# Side-chain swaps in a nanobody against a nucleotidyltransferase domain

The surface covered by this nanobody, on a nucleotidyltransferase domain-containing protein, combined several kinds of chemistry. A helix presented hydrophobic and acidic side chains together, a neighboring strand offered backbone groups for hydrogen bonding, and beyond it lay a nonpolar patch bordered by more acidic residues.

Target sequence: MTNIDTIKTTLTPIFEKYGVKKAVLFGSFAKNTMTEKSDIDLLVDSGLKGLKFIGFTEDIQNAVSRHVDVLDVTHIEKDSGIEKEISRHGKVIFNRTDN

Starting nanobody sequence: EVQLVESGGGLVQPGGSLRLSCAASGFTFSQYNMKWVRQAPGKGLEWVATITQRRGYKYYVDSVKGRFTISRDNAKKSLYLQMNSLRAEDTAVYYCARPGGGGRGGTEFLYDEAYRGQGTLVTVSS

Folding the sequences together gives this model.
């Protein structure tokens, strides 16, 4: 039911509200292995820290009907399994214009 | 109804260790990202750590990285914070928190006792 285009449409206003630079889906939605019960896995380059990041993640969670894992680029260790998965399978759903 | 009960706080000298626990009930614990936040005397809330529900990914505020470890036991509906190499600036009331789901935006859920426990005091002093 939920697909990438729906996720993009639903979350874009929140990315804009918080000044997010880029957002990438990973996990089952990026690999096209999602089911009706799959969580959304999201990596963002948000520029947000501390409670501002927590507030952002809460807005994301409230906007969708399923559980969402939200990570910032500063939370990912280099050469981690998550970094490799995102590099290989990540799908960009928001990118503040490169111009 | 959602309940979160923290324990394990106490008085400890700098360099010491404590292990905090949080017992959860009234919701499907395994389906929520869980967090520790803290509030130093006279200060606002500060986020400390998060553990995700699906992958168990852990991340921390910079000031505690390498010293604190968040963990969870879904069978016991419990969240933990192992705190090592404690410093005076770690003195605070520590709360475990569950993300809200009642349509509130931002961090408002952290001020609602239904989504944040009553806290456990950690004092780091000589």

Residues are numbered sequentially along each chain, without an antibody numbering scheme. All structures and binding effects were computed, and none was tested experimentally.

In the starting design, the binder's CDR3 loop lay along the target helix bearing Ile54 and Glu58. CDR1 reached the target from His67 to Asp69, while CDR2 covered the region around target Leu71 and Ile82. Each variant was made from the best design so far and compared with it.

## Variant 1: R104G

Binder Arg104, in CDR3, formed a hydrogen bond through its backbone to target Asn62. Swapping it for glycine was predicted to weaken binding, and the starting design was retained.

The variant could not be placed reliably on the target. Glycine can make the same backbone bond, so the cost may have come from a more flexible loop or from losing a positive charge near an acidic surface.

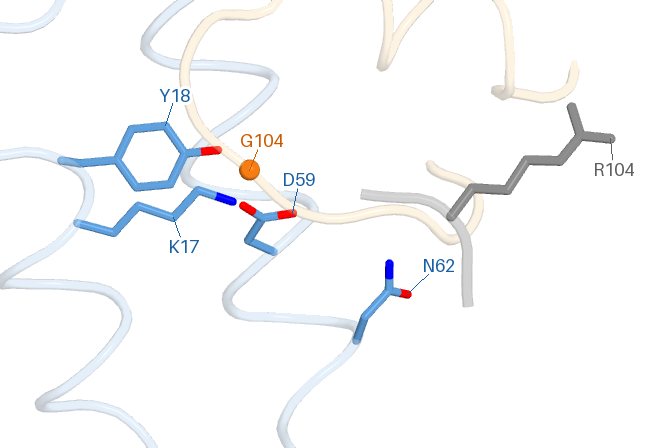
R104G laid onto the earlier design's pose, with the old side chain in gray, the new residue in orange, and target residues including Asp59 and Asn62 in blue. Only one of the repeated predictions is pictured each time, with dashes for its possible hydrogen bonds; the text goes by what most predictions agree on, which may be fewer bonds.

## Variant 2: Y57F

Binder Tyr57, in CDR2, rested against target Leu71 and Ile82. With phenylalanine there, predicted affinity was essentially unchanged, and the swap was not adopted.

The ring kept both contacts and added target Phe26, while the backbone of binder Gly101 gained a hydrogen bond to target Glu58. The tyrosine hydroxyl appeared dispensable in this nonpolar patch.

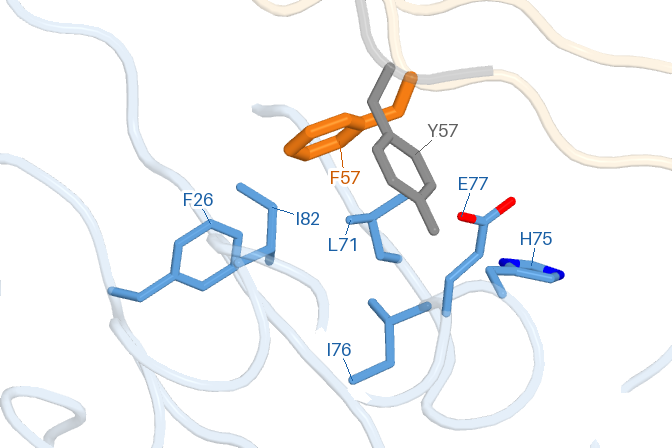
Y57F beside target Phe26, Leu71 and Ile82.

## Variant 3: Y57F+F109K

Y57F was paired with a swap of binder Phe109, a CDR3 residue that lay against target Ile54 and Glu58. Predicted binding was much weaker, so the pair was dropped.

No dependable binding arrangement emerged. Because Y57F alone had been neutral, F109K was the likely cause: lysine might complement a glutamate, but it would be a poor substitute for a ring covering an isoleucine.

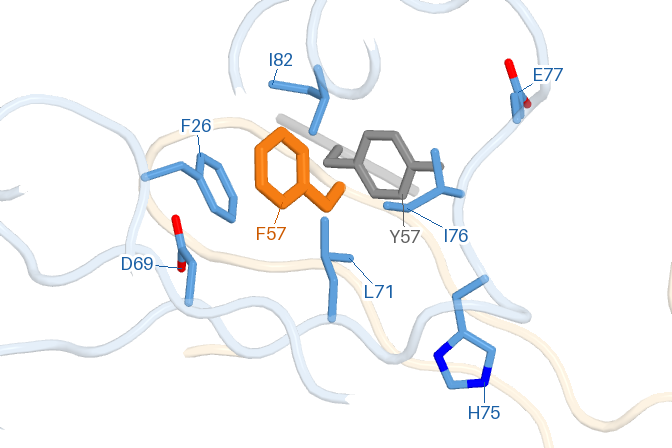
The Y57F swap of this pair, near target Phe26, Asp69, Leu71 and Ile82.

## Variant 4: Q31L+R104L

Leucine replaced binder Gln31 in CDR1 and Arg104 in CDR3, whose backbones had bonded to target His67 and Asn62, respectively. Predicted affinity decreased sharply, and neither swap was kept.

The binder's position was too uncertain to read contacts. Both replacements of Arg104 had removed a positive charge, which may have mattered, but the contribution of Q31L could not be separated.

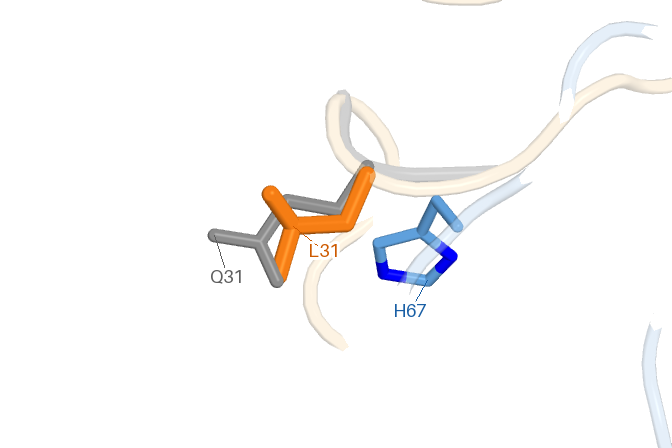
Q31L laid onto the earlier design's pose, next to target His67.

## Variant 5: Y57F+P99G

Here Y57F, at the patch formed by target Leu71 and Ile82, accompanied a swap of binder Pro99 in CDR3, which only grazed target Glu58. The combination was predicted to strengthen binding and became the best design so far.

Binder Phe57 again reached target Phe26, and Gly99 remained marginal to the interface. Binder Lys35 gained a salt bridge to target Glu58 and framework Trp47 met target Leu51, although binder Thr107 left target Ile54. Comparison with Y57F alone pointed to P99G, which perhaps freed the backbone so that its neighbors could settle differently.

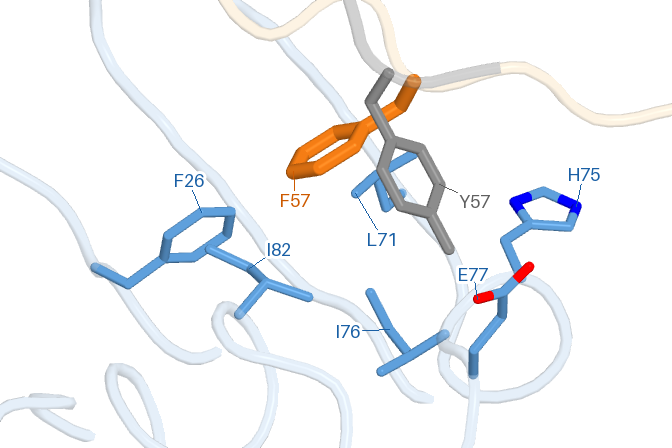
The Y57F swap of this pair, among target Phe26, Leu71, His75 and Ile82.

## Variant 6: T52R

Binder Thr52, in CDR2, sat against target Asp69. Arginine in its place was predicted to weaken binding greatly and was set aside.

The model gave no trustworthy pose, so contacts could not explain the loss. A nearby acid does not guarantee a salt bridge, since arginine also needs a suitable distance and angle of approach.

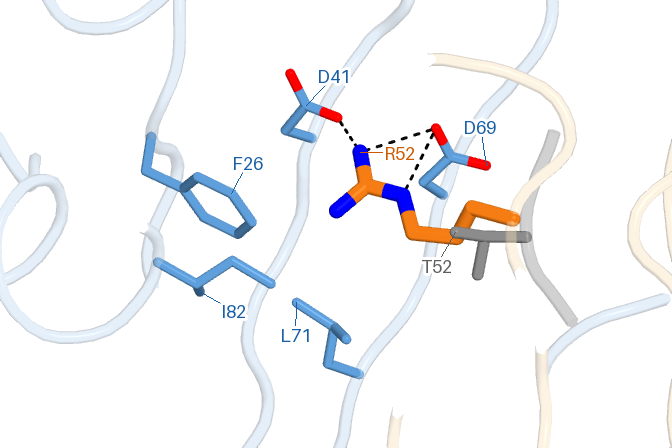
T52R near target Asp41, Asp69 and Leu71.

## Variant 7: Q31H+G105A

Binder Gln31 bonded through its backbone to target His67, while Gly105 in CDR3 brushed target Asp59 and Asn62. Changing them to histidine and alanine left predicted binding about the same, and the pair was not carried forward.

Binder His31 preserved the backbone bond and leaned against target His67, and binder Ala105 scarcely reached target Asp59. Neither side chain seemed to add much.

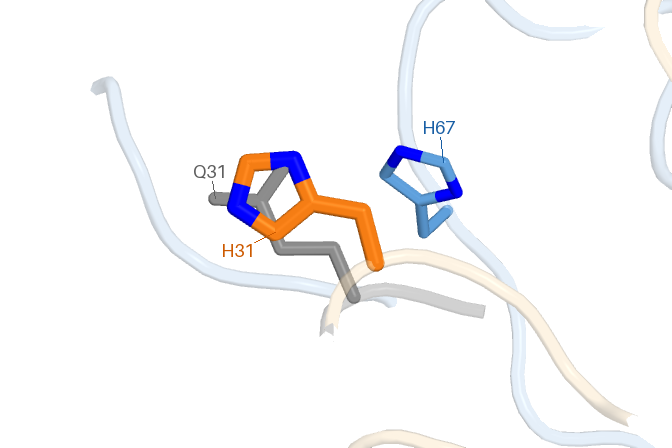
Q31H beside target His67.

## Variant 8: G106S+L110M

Both swaps fell in the binder's CDR3, where the Gly106 backbone bonded to target Asp59 and Leu110 made slight contact with target Leu51. Predicted affinity decreased steeply, and both were discarded.

The complex could not be modeled with confidence. Serine may have crowded the helix or disfavored a backbone shape open to glycine, although methionine could also have been responsible.

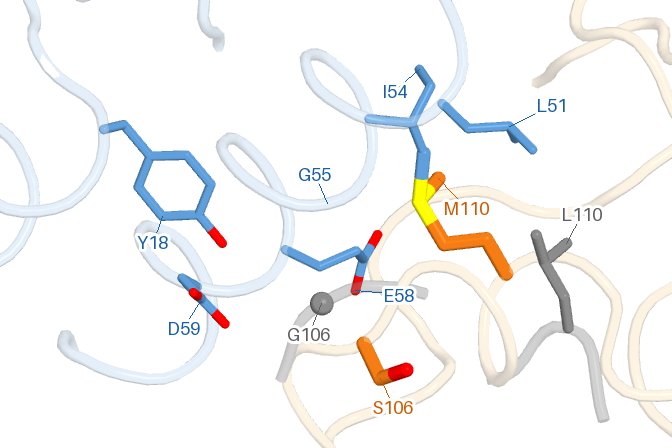
G106S+L110M with target Leu51, Ile54, Gly55 and Asp59.

## Variant 9: F109K

Lysine now replaced binder Phe109 as a single swap, removing the ring that covered target Ile54 and Glu58. Predicted binding was far weaker, so phenylalanine stayed.

Again there was no reliable pose. This isolated the swap suspected in variant 3 and suggested that nonpolar coverage of the helix mattered more here than complementary charge.

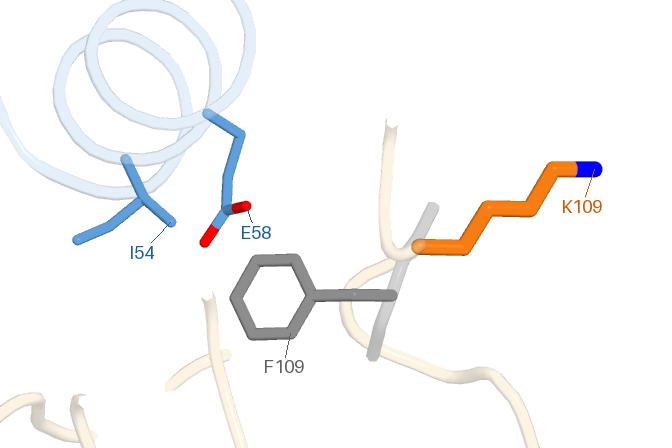
F109K beside target Ile54 and Glu58.

## Variant 10: N33R+K35Y

In the binder's CDR1, Asn33 by now only skimmed target Val68 and Asp69, while Lys35 touched target Ile54 and formed a salt bridge with Glu58. Swapping them for arginine and tyrosine increased predicted affinity, making this the best design so far.

Binder Arg33 took over the salt bridge to target Glu58, lay along Thr57 and bonded to the Val68 backbone. Binder Tyr35 contacted target Ile54 and hydrogen-bonded to Glu58. Binder Thr107 also regained target Ile54, while Trp47 lost target Leu51. The pair apparently linked helix and strand while preserving the charge pairing, but neither swap could take sole credit.

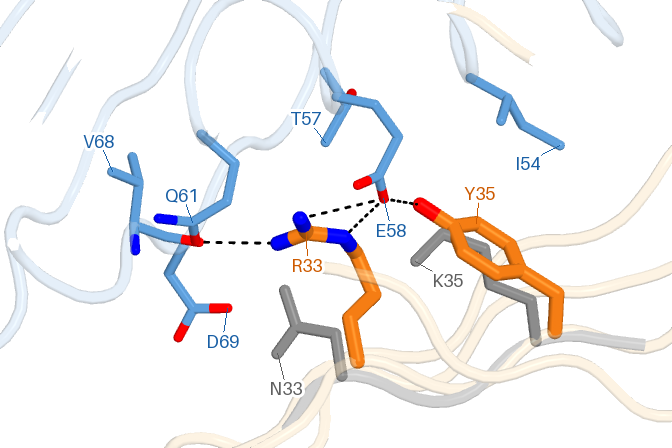
N33R+K35Y with target Ile54, Thr57, Glu58 and Val68.

## Variant 11: R55Y+G100P

Binder Arg55, in CDR2, touched target Phe26 and formed salt bridges with Asp41 and Glu85. The backbone of binder Gly100, in CDR3, bonded to target Glu58. Introducing tyrosine and proline at these positions was predicted to weaken binding severely, and the pair was rejected.

Binder Tyr55 contacted target Phe26, Asp41, Asp69 and Ile82, with a backbone bond to Asp69, but both salt bridges vanished. Proline, which lacks an amide hydrogen, touched target Glu58 without bonding to it. Either loss could have contributed, as could the rearranged packing elsewhere, including binder Phe109 leaving target Ile54.

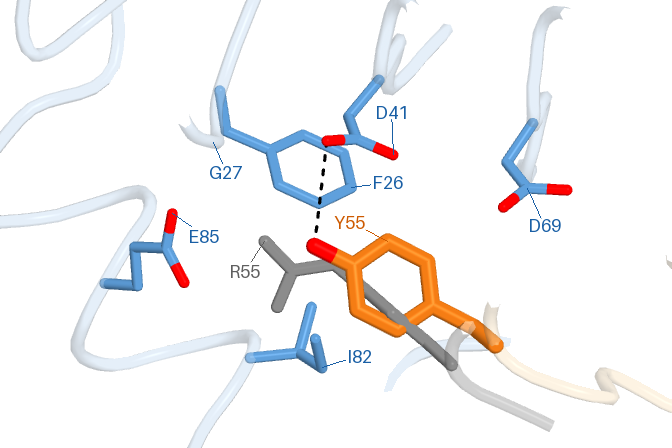
The R55Y swap of this pair, near target Phe26, Asp41, Asp69 and Glu85.

## Variant 12: Y35R

Binder Tyr35 lay against target Ile54 and hydrogen-bonded to Glu58. Predicted binding was weaker with arginine, so tyrosine was retained.

Binder Arg35 formed a salt bridge with target Glu58 but gave up Ile54, and several CDR2 contacts shifted. With binder Arg33 already paired to that glutamate, another positive charge probably offered less than the ring had.

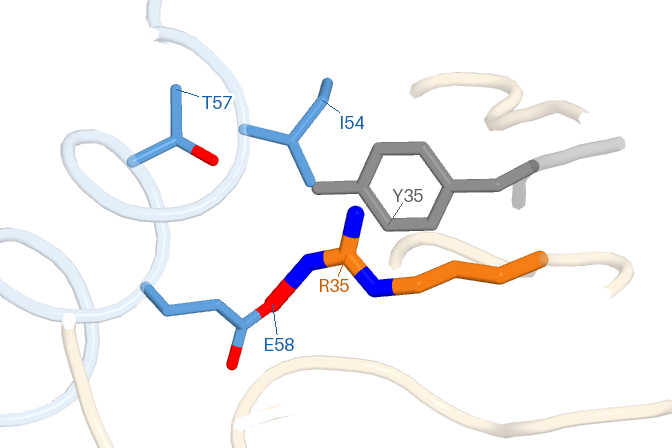
Y35R beside target Ile54, Thr57 and Glu58.

## Variant 13: T52Y

Binder Thr52, still resting on target Asp69, was changed to tyrosine. Predicted affinity increased, and this variant became the best design so far.

Binder Tyr52 covered target Asp69 and Val70 and hydrogen-bonded to the Val70 backbone. Binder Arg33 gained bonds to the side chain and backbone of target Thr57, although some packing against target His67 and Asp39 was lost. Size alone was therefore unlikely to explain the result with arginine; a neutral ring able to reach the strand backbone seemed to suit the site.

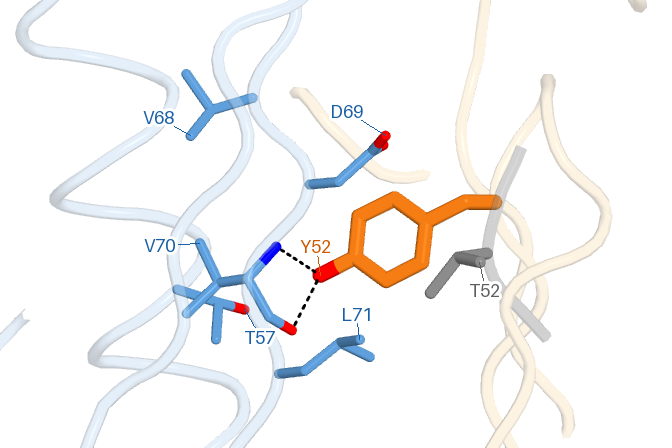
T52Y with target Thr57, Asp69 and Val70.

## Variant 14: R55Y

Binder Arg55, salt-bridged to target Asp41 and Glu85, was swapped for tyrosine with Gly100 left intact. A large decrease in predicted affinity followed, and arginine stayed.

The tyrosine contacted target Phe26, Asp41 and Ile82 and hydrogen-bonded to Asp41, while binder Phe57 lost target Phe26 and Asp69. The new packing apparently could not replace charge pairing in this acidic region, and it may have competed with the neighboring ring.

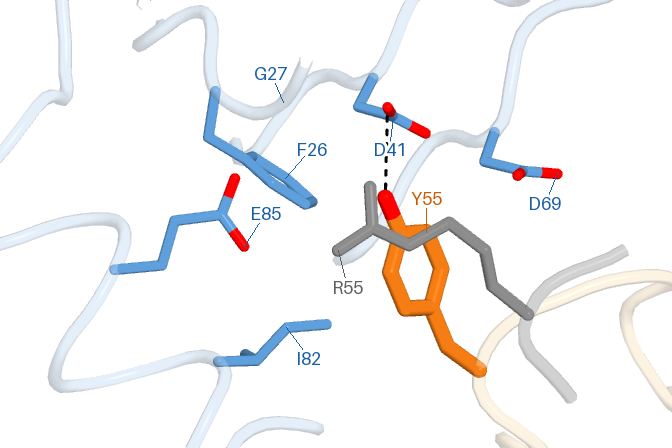
R55Y among target Phe26, Asp41, Ile82 and Glu85.

## Variant 15: Y35K

Binder Tyr35, which now lay against both target Ile54 and Glu58 and bonded to the latter, was returned to the starting lysine. This was predicted to weaken binding substantially and was not kept.

Lysine touched target Ile54 and formed a salt bridge with Glu58, but lost the packing against that glutamate. Binder Arg33 also lost a hydrogen bond to target Thr57. Both positive replacements had now fared worse than tyrosine, suggesting that a neutral ring was the better neighbor for Arg33.

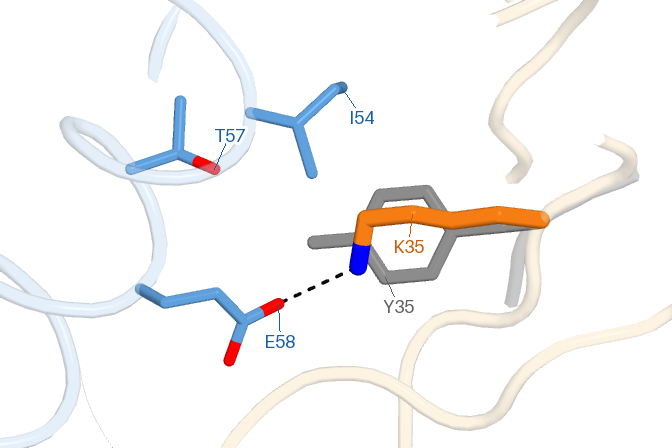
Y35K beside target Ile54, Thr57 and Glu58.

## Variant 16: Y59I

Binder Tyr59, in CDR2, contacted target Phe53, Leu71 and His75. With isoleucine there, predicted binding was stronger, and the variant took over as the best design so far.

Binder Ile59 kept target Phe53 and His75 but no longer reached Leu71. Elsewhere, binder Arg54 gained contact with target Asp39 and a bond to the backbone of target Lys37. The local contacts did not explain the gain, though a compact hydrophobic side chain may have let CDR2 seat more comfortably.

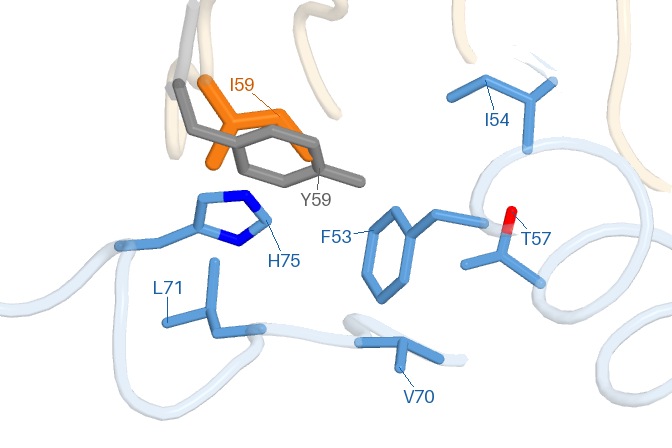
Y59I near target Phe53, Leu71 and His75.

## Variant 17: Y52T

Binder Tyr52, covering target Asp69 and Val70 and bonding to the Val70 backbone, was changed back to threonine. Predicted affinity decreased, so tyrosine remained.

Threonine hardly reached target Asp69, and binder Arg33 lost its bonds to target Thr57. Renewed CDR1 packing against target His67 apparently did not compensate. This mirrored variant 13 and suggested that Tyr52 both held the strand and helped position Arg33.

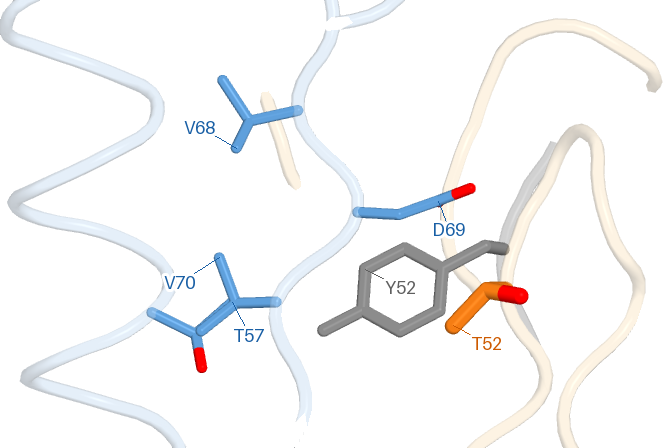
Y52T with target Thr57, Asp69 and Val70.

## Variant 18: Q31N

Binder Gln31, by now in only glancing contact with target His67, was shortened to asparagine. Predicted binding showed no appreciable change, and glutamine was kept.

Asparagine made the same faint contact, consistent with a peripheral position that tolerated different polar side chains.

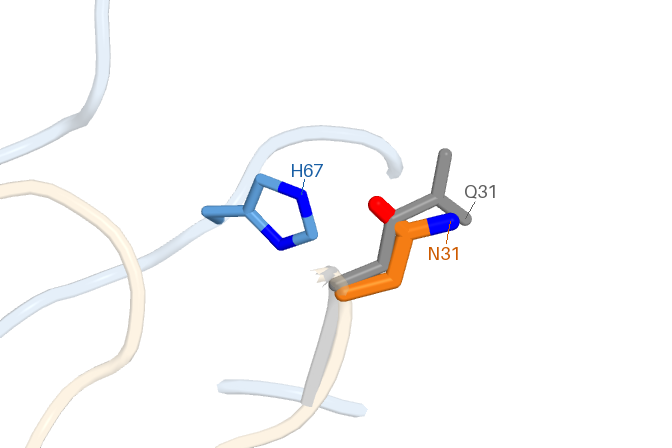
Q31N next to target His67.

## Variant 19: R33N

Binder Arg33 formed a salt bridge with target Glu58, lay along Thr57, and bonded to the Thr57 side chain and the backbones of Thr57 and Val68. Restoring the starting asparagine made predicted binding much weaker, and arginine was retained.

Asparagine only brushed target Glu58 and Gln61. Short and uncharged, it presumably could not span helix and strand. Together with variant 15, this indicated that both swaps from variant 10 mattered in the later designs.

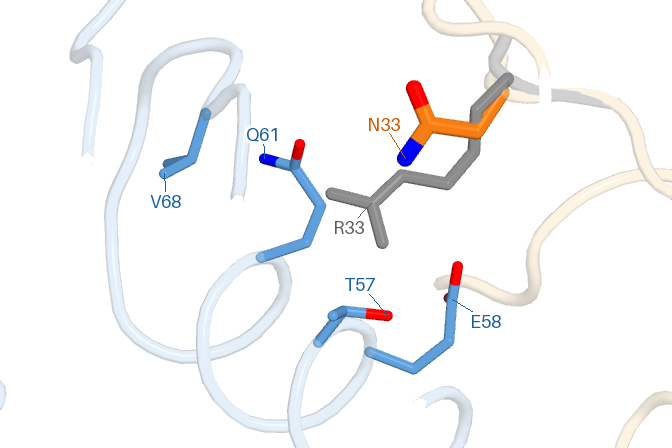
R33N among target Thr57, Glu58, Gln61 and Val68.

## The best design: N33R+K35Y+T52Y+Y57F+Y59I+P99G

Variant 16 was the best overall. Its predicted binding was much stronger than that of the starting design, and its interface was modeled with confidence.

Final nanobody sequence: EVQLVESGGGLVQPGGSLRLSCAASGFTFSQYRMYWVRQAPGKGLEWVATIYQRRGFKIYVDSVKGRFTISRDNAKKSLYLQMNSLRAEDTAVYYCARGGGGGRGGTEFLYDEAYRGQGTLVTVSS

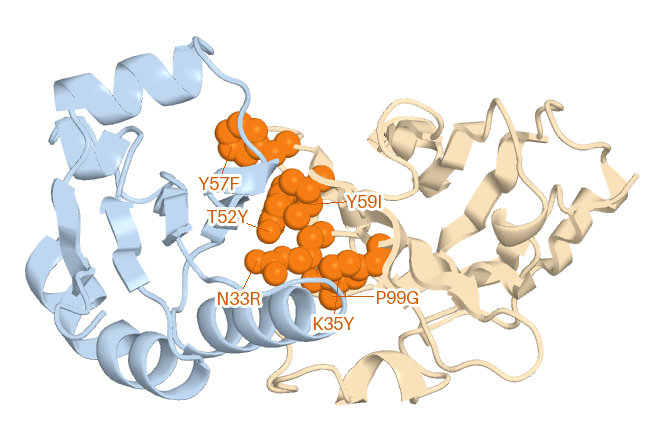
The whole final complex, with the target in pale blue, the binder in pale orange, and side chains that differ from the start as orange spheres.

## What this target wants from a binder

At the target helix, the predictions favored a long positive side chain supported by aromatic rings. Binder Arg33 paired with target Glu58 and reached the adjacent strand, while binder Tyr35 and Phe109 covered target Ile54 and Glu58. Along the strand, they favored binder Tyr52, which could bond to the target backbone.

In the rest of CDR2, the favored design placed hydrophobic residues on the nonpolar patch, with isoleucine preferred to tyrosine at binder position 59 and either phenylalanine or tyrosine tolerated at 57. Binder Arg54 and Arg55 met target Asp39 and Asp41. In CDR3, glycine was favored over proline at 99, alongside Phe57. Binder Gly100 and Gly106 supplied backbone bonds that seemed worth preserving, although neither was swapped alone.

The predictions argued against lysine at binder position 109, lysine or arginine at 35 beside Arg33, and arginine at 52, despite the nearby target acids. They also disfavored trading Arg33 for asparagine, Arg55 for tyrosine or, in the starting design, Arg104 for glycine. Overall, they favored positive charge where it could reach an acid without displacing a well-placed ring.